Designing a minibinder against a DUF3806 domain-containing protein

The target is a DUF3806 domain-containing protein, and the sequence used here may be just one domain of it. Its binding site is mostly helical, combining hydrophobic side chains with charged ones and a glycine-rich stretch where a helix ends in a loop.

Target sequence: MADNRAGEPRAEEMRARAAAFVAHVTARNRLPLDYSERSLRVVDFMVDGLRKGGADPDRARGTLVALGAYAGEVLVRRAGAVWVDCDASQRTCFGQPVAVRMPDGRVWNPLGKVRNRFETGAPEESLQLFYLRLHGRARRVAA

Starting binder, 66 residues: SVEDILKILKMDPEDRMEYFSEKVKKMSNEERKELLKEVKKLLKENKKYEKQLRIMIFQLEVIIGN

The binder meets the site mainly with its second and fourth helices. Each candidate makes substitutions in the current lead, the best binder so far, and is compared with it. Every structure and binding effect described here is computed, not measured.

Candidate 1. Binder Ile55, in helix 4, rests against target Leu31. What is the net effect of Ile55Thr on binding? Prediction: a net loss. No reliable pose emerges. A smaller, more polar side chain probably makes a poorer partner for leucine.

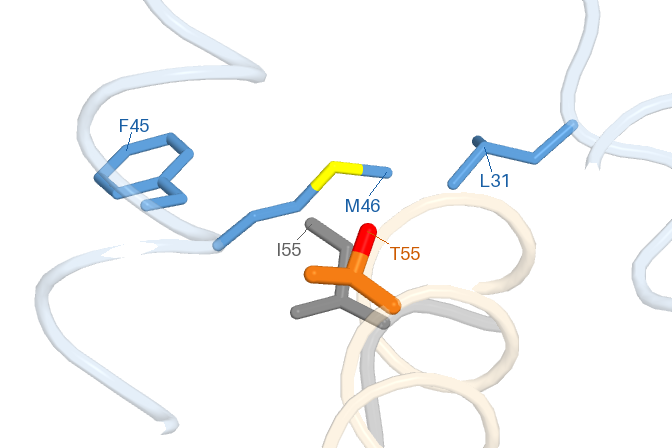
Ile55Thr beside target Leu31, Phe45 and Met46, with the old side chain in gray, the new one in orange and target residues in blue. Throughout, dashed lines are the polar contacts of just the one model drawn; the text goes by what most predictions agree on, which may be fewer bonds.

Candidate 2. Binder Met17, in helix 2, lies on target Gly49, while binder Phe58, in helix 4, sits among target Phe21, Asn29, Met46 and Thr63. If Met17Phe and Phe58Tyr were the only differences, would binding remain the same? Prediction: no, it would decrease. The binder's placement becomes uncertain. A rigid ring at 17 or a hydroxyl in largely nonpolar surroundings at 58 could be responsible.

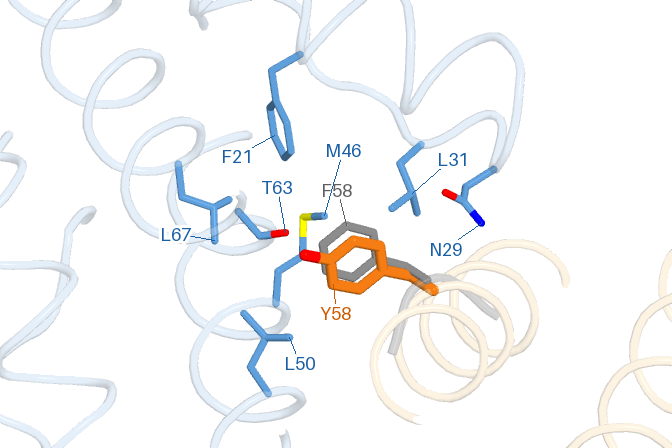
Phe58Tyr among target Phe21, Asn29, Leu31, Met46, Leu50, Thr63 and Leu67.

Candidate 3. Binder Glu61, in helix 4, lies along target Arg28, forms a salt bridge with it and hydrogen-bonds to target Asn29. What does Glu61Phe do to affinity? Prediction: it lowers it. The complex cannot be modelled with confidence. Phenylalanine can supply neither polar interaction, which likely explains the loss.

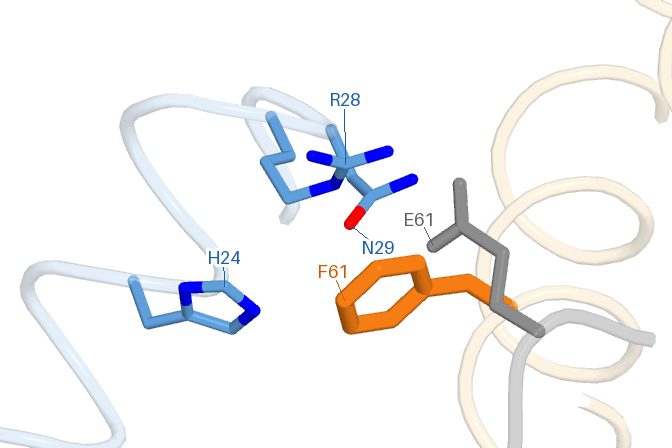
Phe in place of Glu61 (Glu61Phe), near target His24, Arg28 and Asn29.

Candidate 4. Binder Arg32, in helix 3, only grazes target Gly53. Say we introduce Arg32Glu: gain, loss or no real change in binding? Prediction: loss. No dependable pose is found, and so faint an original contact does not explain why.

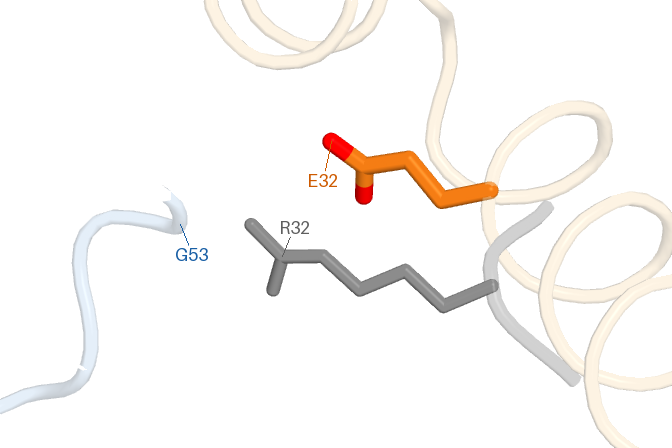
Arg32Glu near target Gly53, with the variant laid onto the earlier design's pose.

Candidate 5. Binder Ile63, in helix 4, covers target Gly53 and Ala55. How does binding change overall with Ile63Glu? Prediction: a net loss. The docking is left unresolved. Glycine and alanine offer no countercharge, so a carboxylate is probably ill suited here.

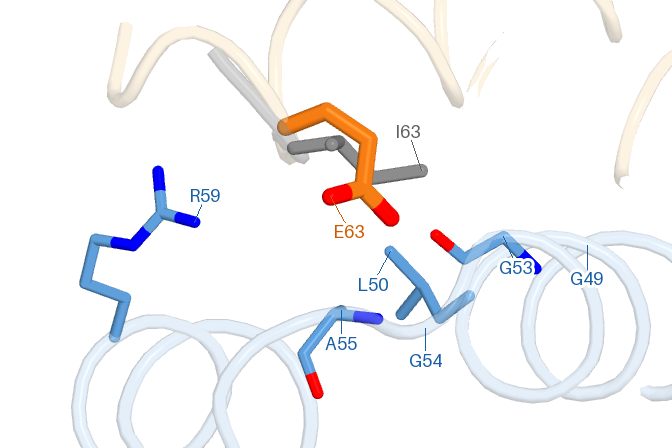
Ile63Glu beside target Gly49, Leu50, Gly53, Gly54, Ala55 and Arg59.

Candidate 6. Binder Met17 lies on target Gly49. With Met17Glu as the only difference, would binding stay the same? Prediction: no, it would decrease. The model settles on no convincing arrangement. Methionine's flexible, nonpolar chain may fit the exposed helix surface better than a charged group does.

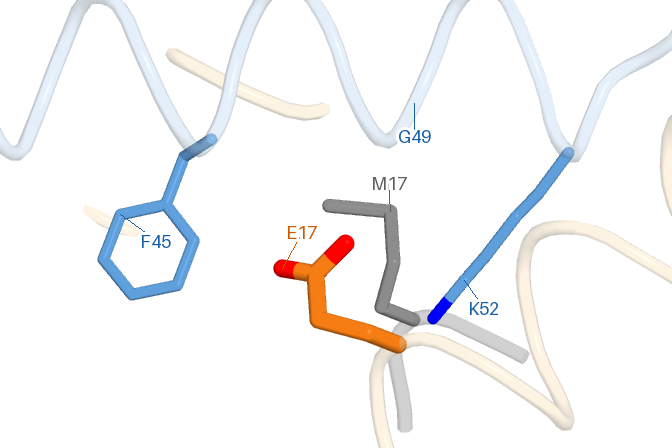
Met17Glu near target Phe45, Gly49 and Lys52.

Candidate 7. Binder Ser21, in helix 2, presses against target Lys52. What does Ser21Gly do to affinity? Prediction: it raises it greatly. The glycine only brushes target Lys52 and Gly53. Although glycine usually destabilizes helices, removing the side chain may let the two proteins settle together more comfortably. This becomes the current lead.

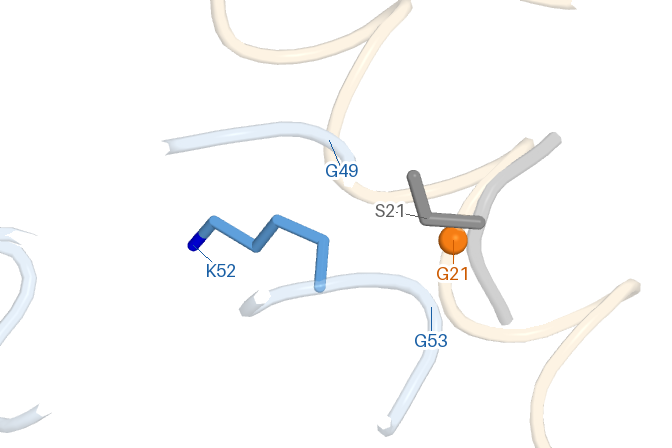
Ser21Gly opposite target Gly49, Lys52 and Gly53.

Candidate 8. Binder Val24, in helix 2, touches target Gly53, and binder Ile63 covers target Gly53 and Ala55. Say we combine Val24His and Ile63Ser: gain, loss or no real change? Prediction: a large loss. There is no trustworthy pose. Both substitutions replace nonpolar cover over the same glycine with polar groups, a plausible cause, though their shares cannot be separated.

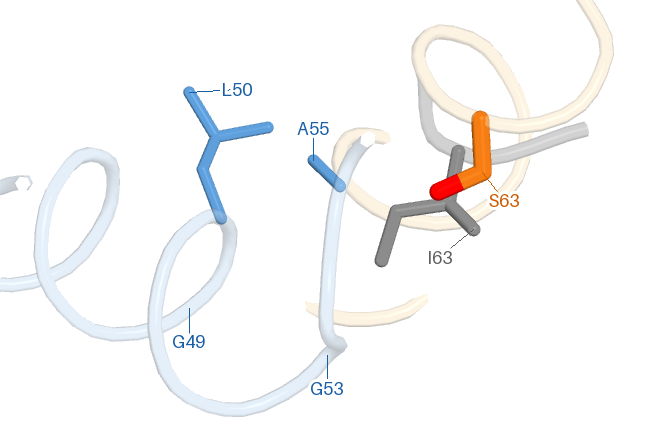
Ile63Ser beside target Gly49, Leu50, Gly53 and Ala55.

Candidate 9. In the current lead, binder Ile55 contacts both Leu31 and Phe45 of the target. What is the net effect of Ile55Ala? Prediction: a net loss in binding. The alanine keeps target Phe45 but no longer reaches Leu31. Binder Arg54 gains packing on target Asn29, and binder Phe58 on target Val25, without making up the difference. Together with the threonine result, this suggests that position 55 needs hydrophobic bulk.

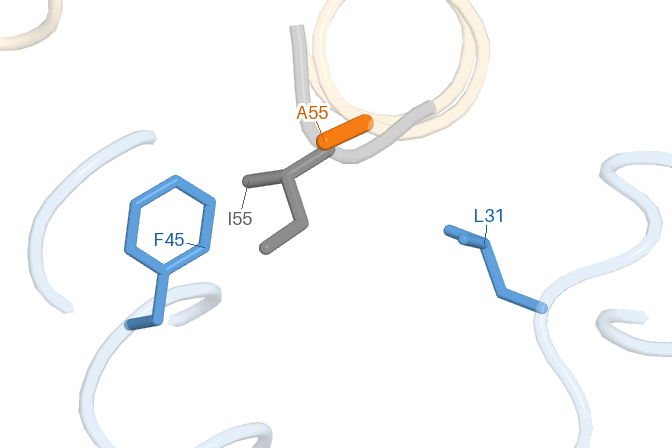
Ile55Ala next to target Leu31 and Phe45.

Candidate 10. Binder Val62, in helix 4, nestles against target Leu50 and Thr63. If Val62Phe were the only difference, would binding hold? Prediction: no, it would fall sharply. The ring keeps target Leu50 and reaches Ala55 and Ala60, but leaves Thr63. Binder Phe58 also loses target Phe21 and Thr63. The larger residue seems to gain its contacts by disturbing its neighbor's fit.

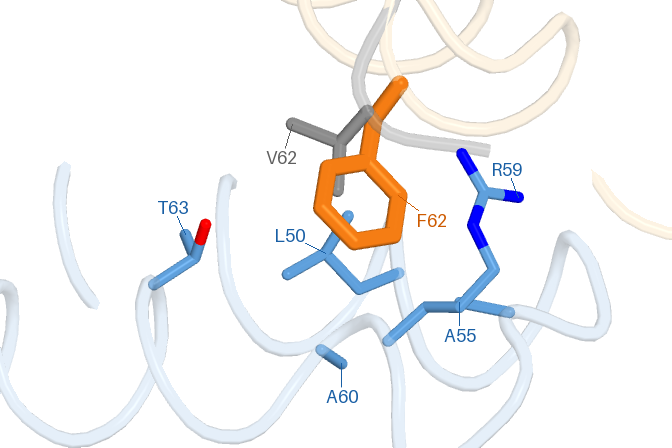
Val62Phe among target Leu50, Ala55, Arg59, Ala60 and Thr63.

Candidate 11. Binder Glu18, in helix 2, forms a salt bridge with target Lys52. What does Glu18Asp do to affinity? Prediction: nothing meaningful; affinity holds steady. Aspartate keeps the bridge and also packs against the lysine, so either acid appears to serve. The current lead retains Glu18.

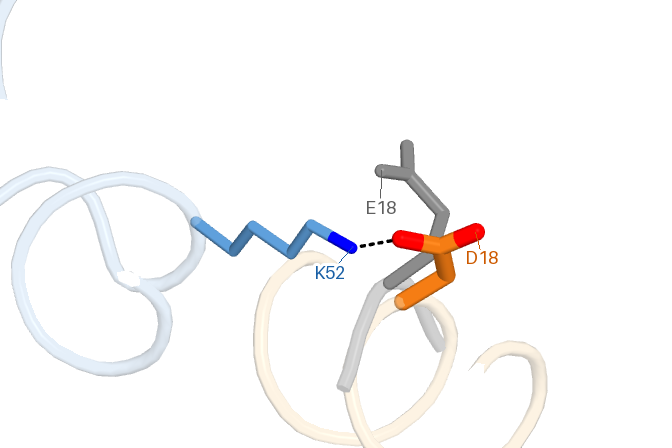
Glu18Asp facing target Lys52.

Candidate 12. Binder Lys25, in helix 2, lies across target Gly53 and Gly54. Say we make Lys25Thr: gain, loss or no real change? Prediction: a large loss. The binder has no well-defined position. Lysine's long chain can drape over the glycines, which short, branched threonine probably cannot do.

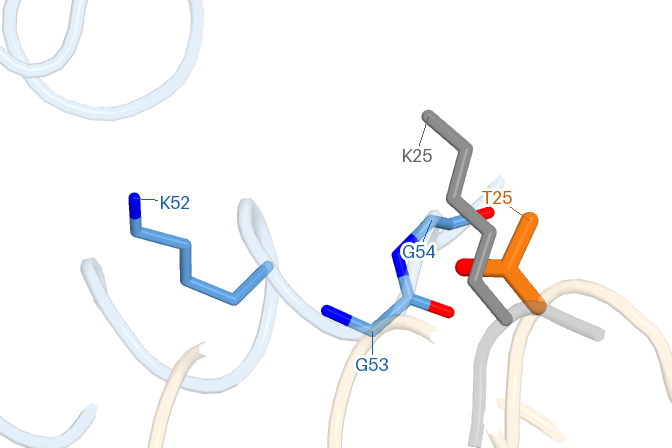
Lys25Thr near target Lys52, Gly53 and Gly54.

Candidate 13. Binder Met17 now contacts target Phe45, Asp48 and Lys52, and binder Ile55 contacts target Leu31 and Phe45. What is the net effect of Met17Arg with Ile55Asp? Prediction: a large net loss. No credible complex results. Charging both of these partners of target Phe45 likely spoils the hydrophobic packing, but neither substitution can be singled out.

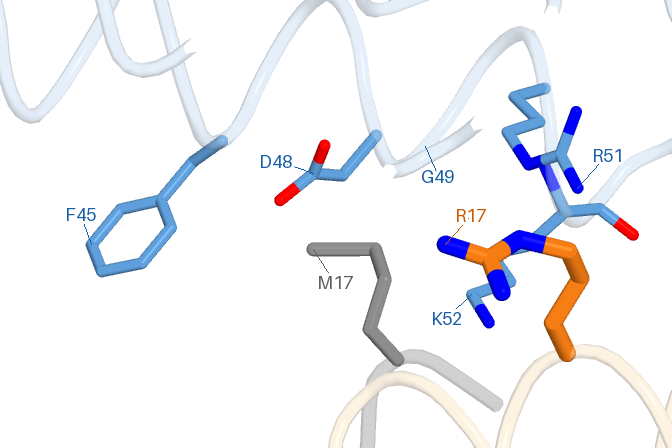
Met17Arg near target Phe45, Asp48, Gly49, Arg51 and Lys52, with the variant laid onto the earlier design's pose.

Candidate 14. Binder Val24 touches target Gly53, and binder Lys25 spans target Gly53 and Gly54. Would binding remain the same with Val24Ser and Lys25Thr? Prediction: no, it would drop steeply. The pose is again uncertain. Lys25Thr alone already causes a large predicted loss, so the pair reveals little about serine at 24 except that it brings no rescue.

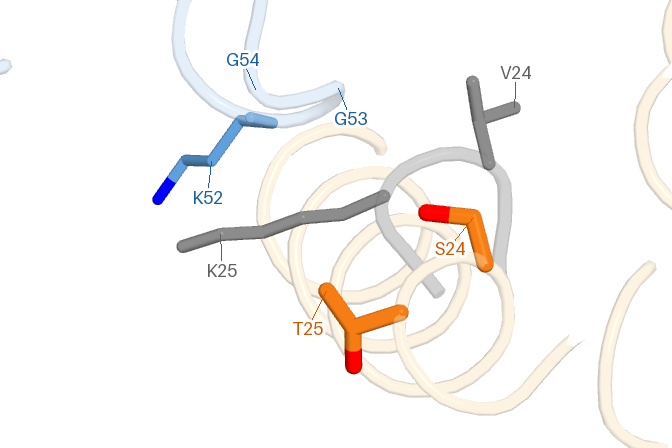
Lys25Thr and Val24Ser near target Lys52, Gly53 and Gly54, with the variant laid onto the earlier design's pose.

Candidate 15. Binder Phe58 sits among target Phe21, Asn29, Met46, Leu50 and Thr63. What does Phe58Trp do to affinity? Prediction: it raises it. Tryptophan gives up target Phe21, keeps the other partners and picks up Leu31, which binder Ile55 stops touching. The broader ring probably fills this pocket more completely. This is the new current lead.

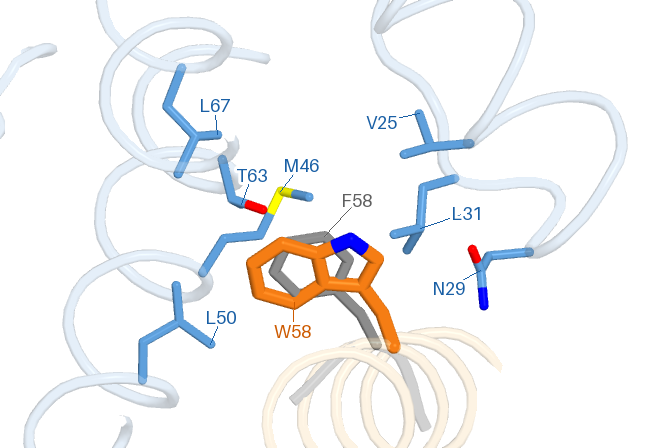
Phe58Trp among target Val25, Asn29, Leu31, Met46, Leu50, Thr63 and Leu67.

Candidate 16. Binder Ile55 now rests on target Phe45, while binder Ile63 still covers target Gly53 and Ala55. Say we pair Ile55Thr with Ile63Leu: gain, loss or no real change? Prediction: a large loss. The binder cannot be placed reliably. Ile55Thr was unfavorable on its own in the starting design and may be so here, leaving the effect of leucine at 63 unknown.

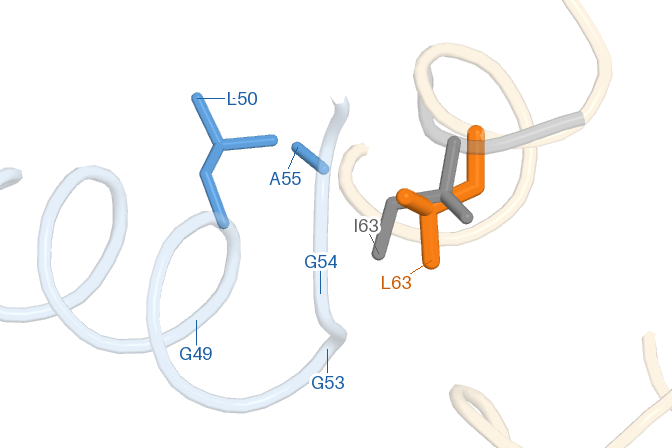
Ile63Leu beside target Gly49, Leu50, Gly53, Gly54 and Ala55.

Candidate 17. Binder Trp58 contacts target Asn29, Leu31, Met46, Leu50 and Thr63, and binder Glu61 pairs with target Arg28 and Asn29. What is the net effect of Trp58Leu with Glu61Lys? Prediction: a large net loss. No clear binding mode appears. Leucine would fill less of the pocket and lysine would bring a positive charge toward the arginine; either or both could account for it.

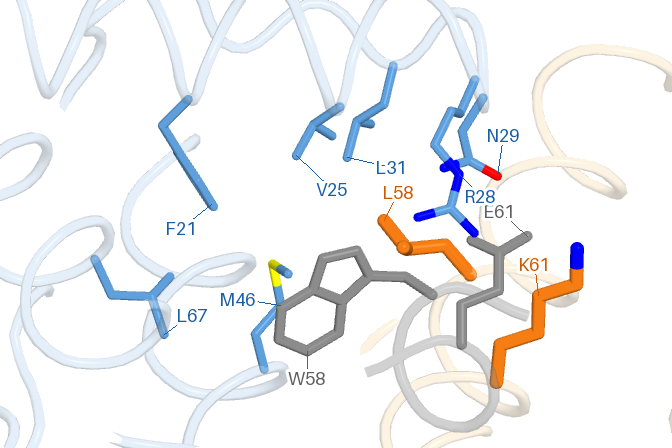
Trp58Leu and Glu61Lys near target Phe21, Val25, Arg28, Asn29, Leu31, Met46 and Leu67.

Candidate 18. Binder Glu22, in helix 2, skims target Lys52. Binder Gln59, in helix 4, lies on target Gly49 and hydrogen-bonds to its backbone. If Glu22Ala and Gln59Thr were the only differences, would binding remain the same? Prediction: no, it would increase. Ala22 still skims the lysine, and Thr59 stays on the glycine without the hydrogen bond. Binder Glu18 gains packing on target Lys52, and binder Ile55 on target Val42. The smaller side chains may allow a snugger fit, though neither can take the credit alone. Both are carried forward.

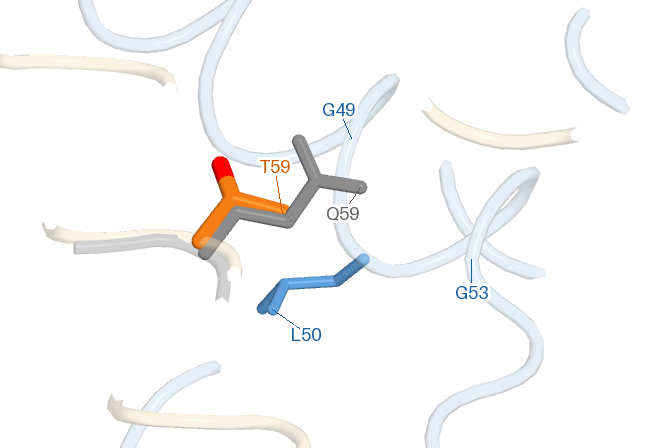
Gln59Thr against target Gly49, Leu50 and Gly53.

The best design overall is candidate 18, which carries Ser21Gly, Glu22Ala, Phe58Trp and Gln59Thr. It is predicted to bind far better than the starting design, and its interface is modelled with confidence.

Final binder sequence: SVEDILKILKMDPEDRMEYFGAKVKKMSNEERKELLKEVKKLLKENKKYEKQLRIMIWTLEVIIGN

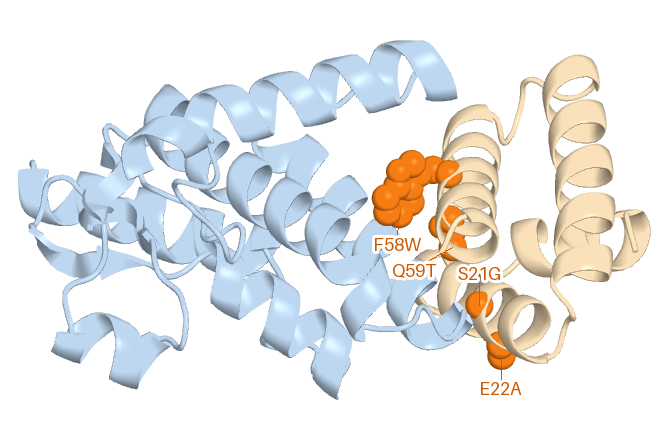
The whole final complex, with the target in pale blue, the binder in pale orange and the side chains that differ from the start as orange spheres.

On helix 4, the predictions favor a large aromatic at binder position 58, with tryptophan the best of those tried, in the pocket lined by target Asn29, Leu31, Met46, Leu50 and Thr63. Around it they favor isoleucine at 55 against target Val42 and Phe45, compact valine at 62 against target Leu50, and glutamate at 61 for target Arg28 and Asn29. Binder Arg54 and Asn66 add hydrogen bonds involving target Asn29 and Arg59, respectively, but neither position was varied.

Along target Gly49 to Gly54, the predictions favor small residues where the proteins come close, above all glycine at binder position 21, with Ala22 and Thr59 supported only as a pair. Binder Met17 is best kept by target Phe45, and Lys25 and Ile63 over the glycine-rich turn. Either acid at 18 suits target Lys52.

The predictions argue against shrinking binder position 55 or making it polar, placing a ring at 62, replacing the acid at 61, shortening Lys25 to threonine, and putting glutamate at 17, 32 or 63.